# Editing a nanobody against a phage head completion protein

The target was a phage head completion protein from Synergistales.

Target sequence: MRSTTTSIGDLRSRVIISRSERTPDGMGGWSIVPLELAVLWASVRVPSFENGVIAGGEVEIRTHIVRVRQTDITMSVQINDIVTWRGFKLVVKACRPLGREWVDFDCRLEAPE

Starting nanobody, numbered sequentially along the chain: QVQLQESGGGLEQAGDSLRLSCAASGLPFSAYPMGWFRQAPGKEREFVAYIGPSGSITYYTNSVKGRFTISRDNAKNTVYLQMNSLKPEDTAVYYCARMRVTSLSNLQNGADYWGQGTQVTVSS

Predicted complex (target, then binder):
Amino acid sequence: MRSTTTSIGDLRSRVIISRSERTPDGMGGWSIVPLELAVLWASVRVPSFENGVIAGGEVEIRTHIVRVRQTDITMSVQINDIVTWRGFKLVVKACRPLGREWVDFDCRLEAPE
Amino acid sequence: QVQLQESGGGLEQAGDSLRLSCAASGLPFSAYPMGWFRQAPGKEREFVAYIGPSGSITYYTNSVKGRFTISRDNAKNTVYLQMNSLKPEDTAVYYCARMRVTSLSNLQNGADYWGQGTQVTVSS
Repeated sequence: MRSTTTSIGDLRSRVIISRSERTPDGMGGWSIVPLELAVLWASVRVPSFENGVIAGGEVEIRTHIVRVRQTDITMSVQINDIVTWRGFKLVVKACRPLGREWVDFDCRLEAPE
Repeated sequence: QVQLQESGGGLEQAGDSLRLSCAASGLPFSAYPMGWFRQAPGKEREFVAYIGPSGSITYYTNSVKGRFTISRDNAKNTVYLQMNSLKPEDTAVYYCARMRVTSLSNLQNGADYWGQGTQVTVSS
């Protein structure tokens, strides 16, 4: 559940969208390296309802919702991409288009380290 | 229109340093990754360096790692390439580029706009 109305003026946060990739390090091992895809204006909010209660003992916590305009870039965002907001890393867990104008990223705050 | 203008090329001796600049206009500069490519005589243009929109994420082709540093000043809409410990094989025309990539495996083909280039020549 979410707010049903957004205007362009509500996109007041700057966020960085990035993707982590595994790449050989040249010594027989692997590195996890980020690739920054874009910097975007967004609305970032914390849901007002309790969510993420899962039957069977598993819990998926959605801590932040990031709303951006629908563009070729934002429609290319994938599950487990990272939204960096105010230095926090928010892991994308769902991408939900809202009509033709917006897309919401349902995110889980990544623990430090 | 998007415009990218490189400057700072010249003739150098091996072991010297050189700093290239790229002024960008006609785009929201801070929203895009940027990069440097080079084309040596008789060769295809090759990827040299990438910098993310924030300026904190960078990648380099193996032959320049540890010698070249890409940076950006988003307030001045400018990208730099600091080239240290120059070698004769660094001789090329260097191009600034706006990048649009979704995978590290495609950095070589990741540019959608180019500058006119600046010549760097390194003699032994």

All structures and binding outcomes here came from computed predictions, and none was measured.

## I57S, S103F and L104Y

The starting nanobody served as the first reference. Its I57 in CDR2 lay against target P34 and E36. In CDR3, S103 and the L104 backbone hydrogen-bonded to target E21, and L104 also touched target E21 and V33.

The calculation disfavored this variant. It yielded no reliable pose, so the contacts offered no explanation.

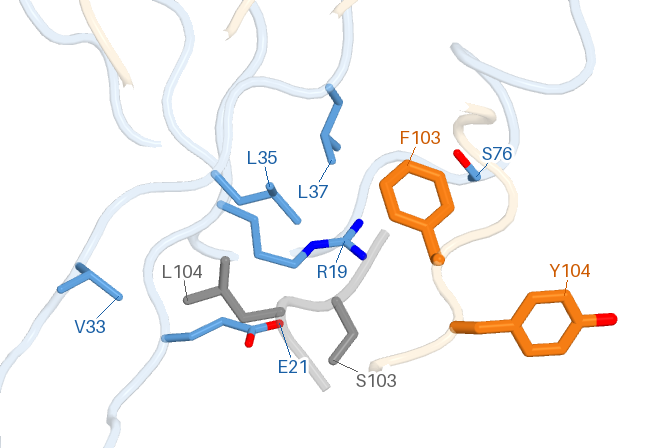
L104Y and S103F, overlaid on the reference pose near target E21, V33 and L35, with old side chains gray, new ones orange and target residues blue. Only one of the repeated predictions is pictured each time, with dashes for its possible hydrogen bonds; only those that persist from model to model count as bonds in the text.

## A31Y and M99E

Binder A31 in CDR1 shared a backbone hydrogen bond with target V39, while M99 in CDR3 had no persistent partner.

The pair was predicted to boost binding and became the reference. Y31 kept the backbone bond, packed against target R14, V39 and W41, and hydrogen-bonded to W41. The ring probably covered surface that alanine could not reach, although E99, still without steady contact, may also have contributed.

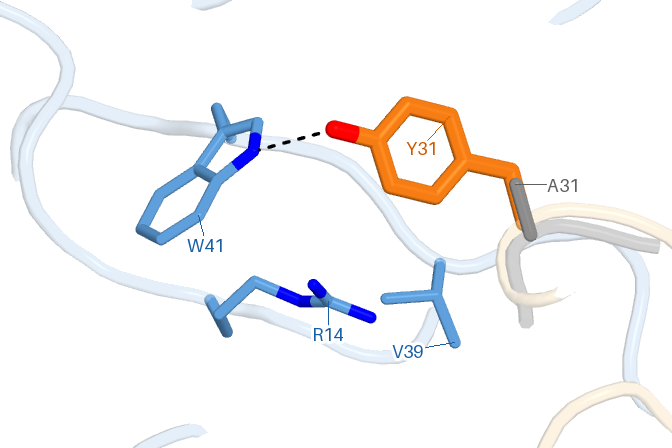
A31Y beside target R14, V39 and W41.

## S30T and Y31K

Binder S30 hydrogen-bonded to target R14, next to the patch that Y31 now covered.

With both replaced, the modelled interaction got much weaker, and no dependable pose emerged. Lysine may have cost the aromatic packing while bringing a positive charge near target R14.

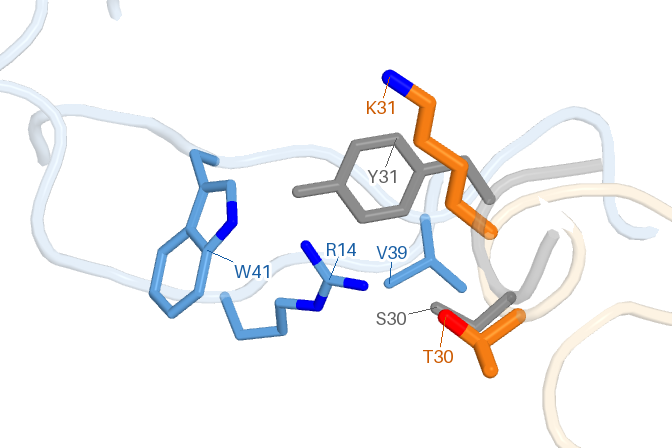
Y31K and S30T with target R14, V39 and W41.

## Y50N, P53K and L104H

In CDR2, Y50 rested on target L35 and bonded to the E36 backbone, while P53 fitted against target E36, A38 and V39. Binder L104 touched target E21.

These edits were strongly disfavored by the calculation. The nanobody could not be placed confidently, perhaps because polar side chains had replaced so much nonpolar packing.

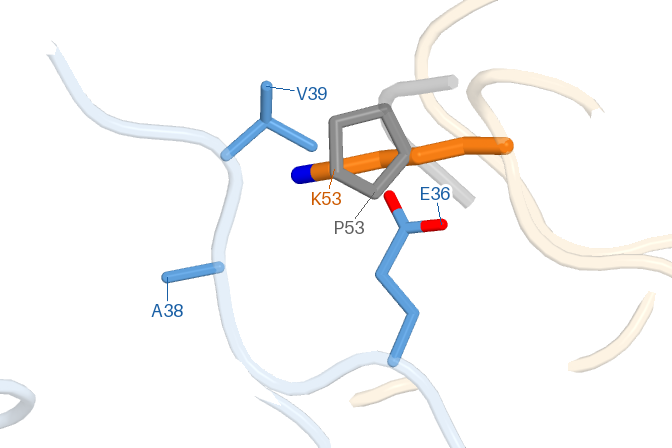
P53K near target E36, A38 and V39.

## Y31I and T102M

Binder Y31 spanned target R14, V39 and W41, and T102 in CDR3 made a backbone hydrogen bond to target R19.

Predicted binding diminished. I31 retained only the contacts with target V39, and M102 traded the R19 bond for packing on target L37. Binder L104 also reached target L35, but these gains apparently did not repay the losses.

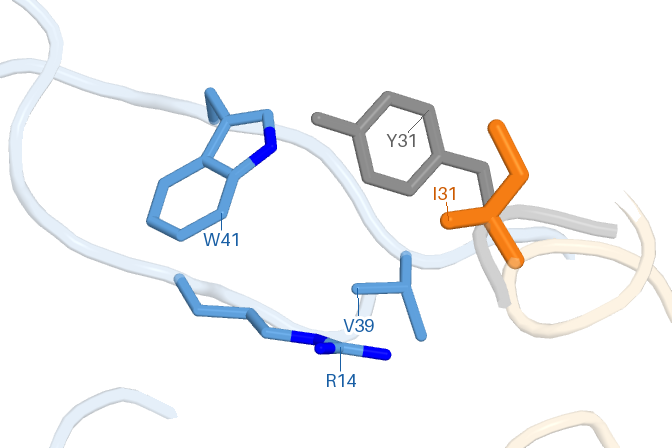
Y31I alongside target R14, V39 and W41.

## S54T and L104I

Binder S54 in CDR2 held target E36 through backbone and side-chain hydrogen bonds, and L104 leaned on target E21.

The modelled interaction was essentially unchanged, so the reference stayed. T54 preserved both bonds and added contact with target I16. I104 touched target E21 and V33 and made a backbone bond to E21, while binder P33 lost target L37. Keeping a hydroxyl and an equally large aliphatic group probably made the pair tolerable.

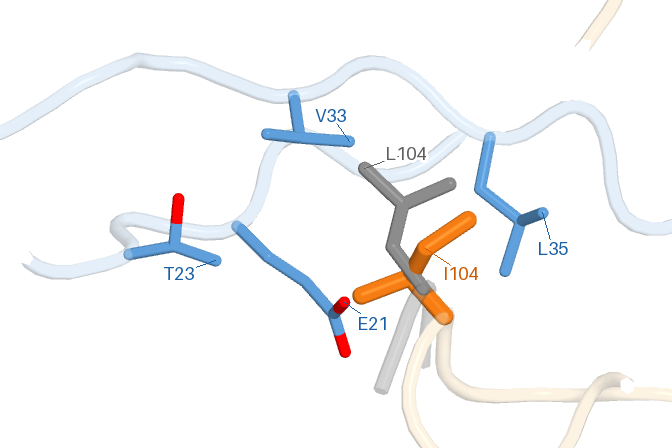
L104I among target E21, T23, V33 and L35.

## P33G and T102V

Binder P33 in CDR1 sat against target L37, and the T102 backbone bonded to target R19.

The edits were predicted to diminish binding sharply and left no trustworthy pose. Glycine could have loosened CDR1, and valine removed a hydroxyl, but their effects could not be separated.

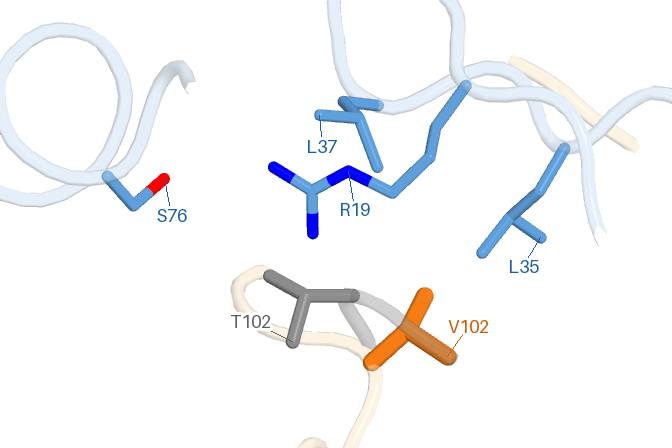
T102V overlaid on the reference pose, near target R19, L37 and S76.

## Y31T and I57S

The binder's Y31 covered target R14, V39 and W41, while its I57 met target P34 and E36.

Here the modelled interaction got weaker. T31 merely touched target V39. S57 kept its neighbors and bonded to the target P34 backbone, and binder S56 gained a bond to target E36, but binder P33 and P53 lost target L37 and A38, respectively. The new hydrogen bonds seemed a poor exchange for the lost packing.

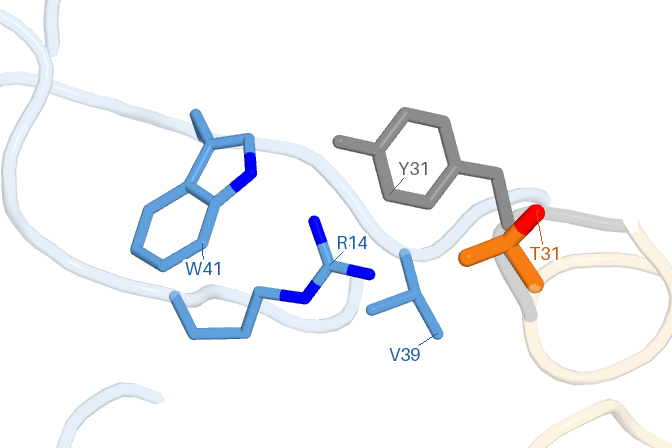
Y31T next to target R14, V39 and W41.

## I57V, Y59L and N106D

In CDR2, I57 contacted target P34 and E36, and Y59 lay on target V33 while bonding to the P34 backbone. N106 in CDR3 had no regular target contact.

The calculation favored this variant, which became the reference. V57 kept the same partners, L59 stayed on target V33 without the hydrogen bond, and binder T102 gained target L37. D106 found no steady partner. Smaller aliphatic groups may have seated the nanobody better, though the contacts did not clearly explain the gain.

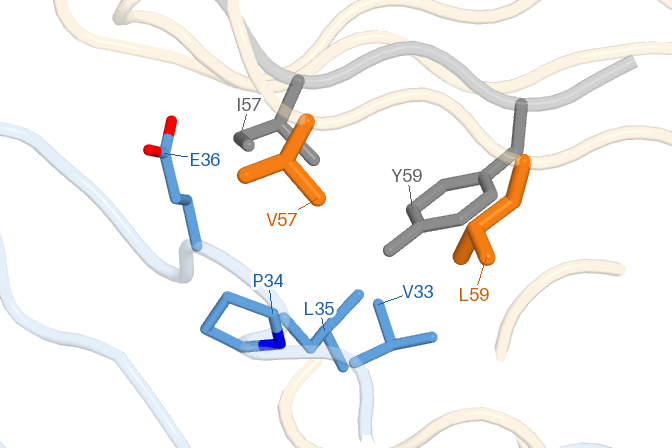
I57V and Y59L along target V33, P34, L35 and E36.

## L59Y and L104V

Binder L59 touched target V33, and L104 met target E21 through packing and a backbone bond.

The modelled interaction became far weaker. Yet Y59 recovered its bond to target P34, and binder S56 and S103 gained bonds to target E36 and E21. V104 kept its backbone bond but packed on target V33 and L35 instead of E21. Side-chain fit may have mattered more than added hydrogen bonds.

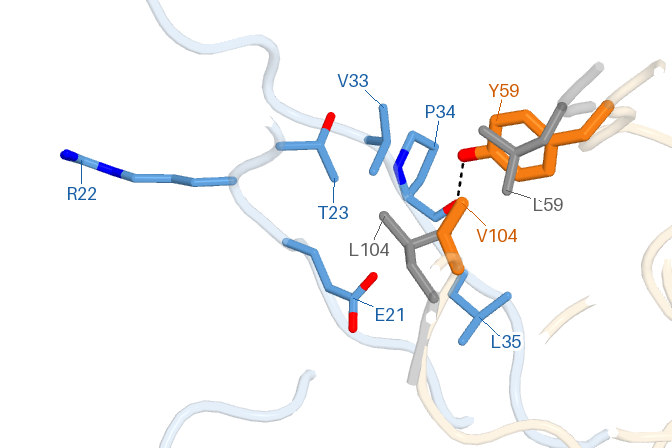
L104V and L59Y with target E21, V33, P34 and L35.

## Y31V and T102D

Binder Y31 engaged target R14, V39 and W41, while T102 bonded to target R19 and touched L37.

This pair was heavily disfavored by the calculation, with no credible pose. Valine presumably lacked the ring's reach, and aspartate may have put a charge against the nonpolar target L37.

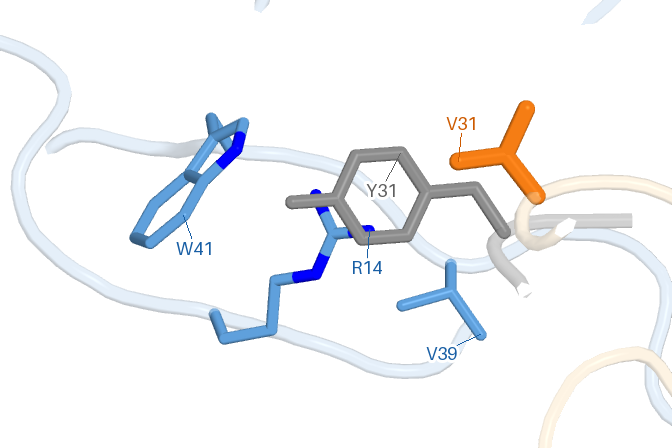
Y31V facing target R14, V39 and W41.

## Y50T, S54Y and L104R

Binder Y50 and S54 both hydrogen-bonded to target E36, with Y50 also covering target L35. Binder L104 engaged target E21.

Predicted binding diminished greatly, and the placement became uncertain. Threonine was probably too short to replace Y50, and tyrosine may have crowded the serine's site.

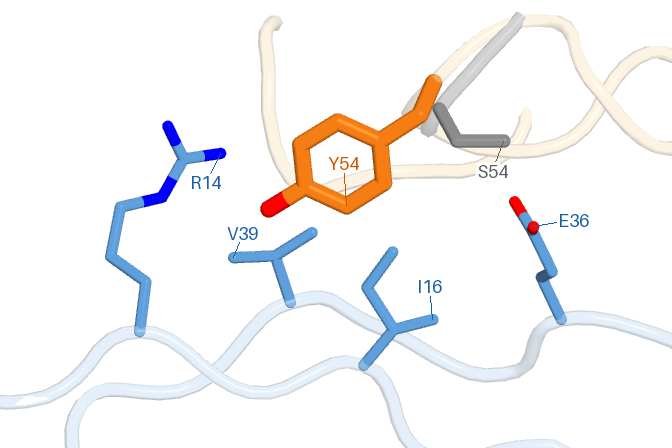
S54Y overlaid on the reference pose beside target I16, E36 and V39.

## S54K and V57D

Binder S54 bonded to target E36, and V57 lay against target P34 and E36.

The calculation strongly disfavored the variant and settled on no clear pose. Although lysine could in principle pair with target E36, it removed a short-range hydroxyl bond, and D57 may have repelled that same glutamate.

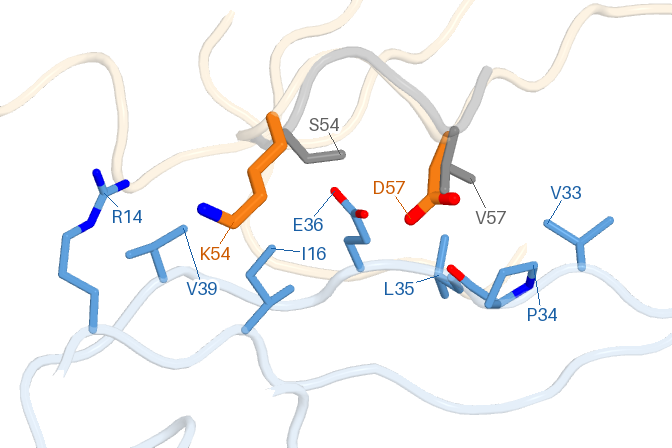
S54K and V57D overlaid on the reference pose near target I16, P34 and E36.

## V101I and A111G

In CDR3, V101 touched target L35, while A111 made no lasting contact.

The modelled interaction got stronger, and both edits entered the reference. I101 still met target L35, G111 had no steady partner, and binder T102 lost target L37. The contacts left the gain unexplained; fuller packing by isoleucine or a loop adjustment allowed by glycine were both plausible.

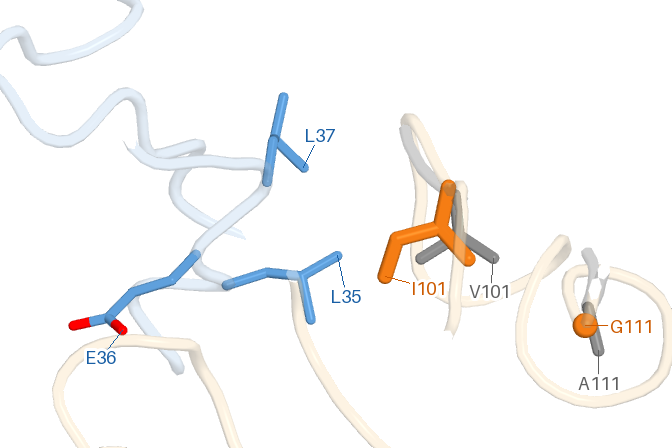
V101I and A111G with target L35, E36 and L37.

## L59F and L104R

Binder L59 rested on target V33, and L104 on target E21 and L35.

Replacing both was predicted to diminish binding substantially. F59 nevertheless touched target V33 and L35. R104 left L35 but packed on target E21 and bonded to E21 and T23, and binder S103 also bonded to E21. The leucines probably suited this partly nonpolar surface better than bulkier groups did.

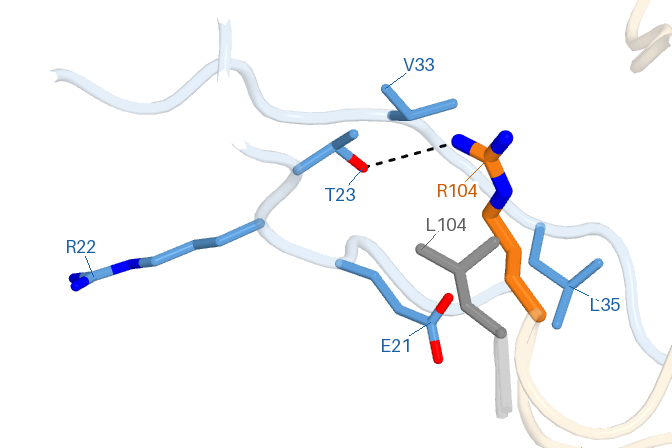
L104R near target E21, T23, V33 and L35.

## V57F and L104G

The binder's V57 contacted target P34 and E36, and its L104 bridged target E21 and L35.

A much weaker modelled interaction followed, without a reliable pose. Phenylalanine may have been too large, while glycine removed the leucine's packing surface entirely.

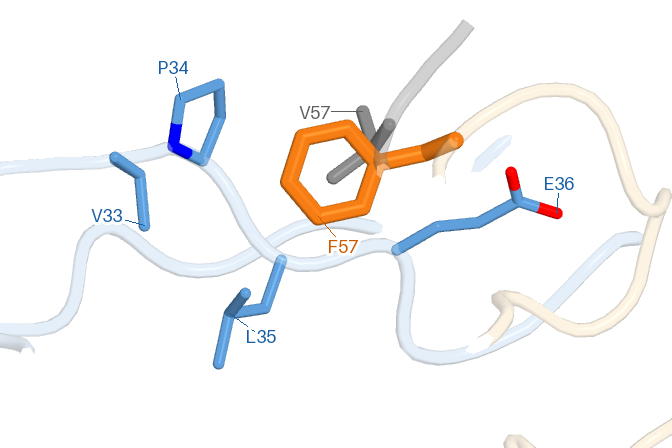
V57F beside target V33, P34, L35 and E36.

## R100M, I101E and L104I

In CDR3, R100 formed a salt bridge with target D72 and touched I73. Binder I101 and L104 shared target L35, with L104 also on target E21.

The calculation disfavored this set by a wide margin and gave no convincing pose. Since L104I had been tolerated alongside S54T, the likelier causes were losing the salt bridge and placing a charge against target L35.

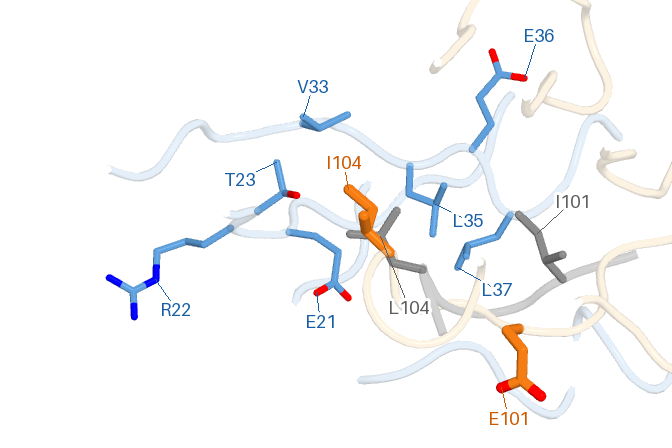
L104I and I101E around target E21, V33, L35 and L37.

## The design with A31Y, I57V, Y59L, M99E, V101I, N106D and A111G

The best design carried these seven edits. It was strongly favored over the start by the calculation, and its interface was predicted with moderate confidence.

Final sequence: QVQLQESGGGLEQAGDSLRLSCAASGLPFSYYPMGWFRQAPGKEREFVAYIGPSGSVTLYTNSVKGRFTISRDNAKNTVYLQMNSLKPEDTAVYYCARERITSLSDLQNGGDYWGQGTQVTVSS

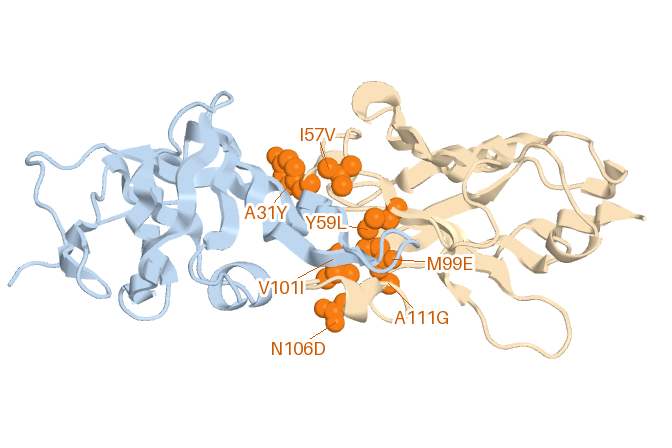
The whole final complex, with the target pale blue, the binder pale orange and side chains that differ from the start as orange spheres.

## What this target wanted from a binder

The predictions favored close packing along target V33 to W41, though edits always came in groups, so each preference remained an inference. On the binder, they favored tyrosine at 31, reaching target V39 and W41, and aliphatic side chains at 57, 59, 101 and 104, with valine, leucine, isoleucine and leucine the best combination tried.

Every favored design also kept binder P33, Y50 and P53 for packing, a small hydroxyl residue at 54 for target E36, R100 opposite target D72, and T102 beside target R19. The predictions argued against removing the ring at 31, putting aromatics or charges at the aliphatic positions, shortening L104, or giving up packing to add hydrogen bonds.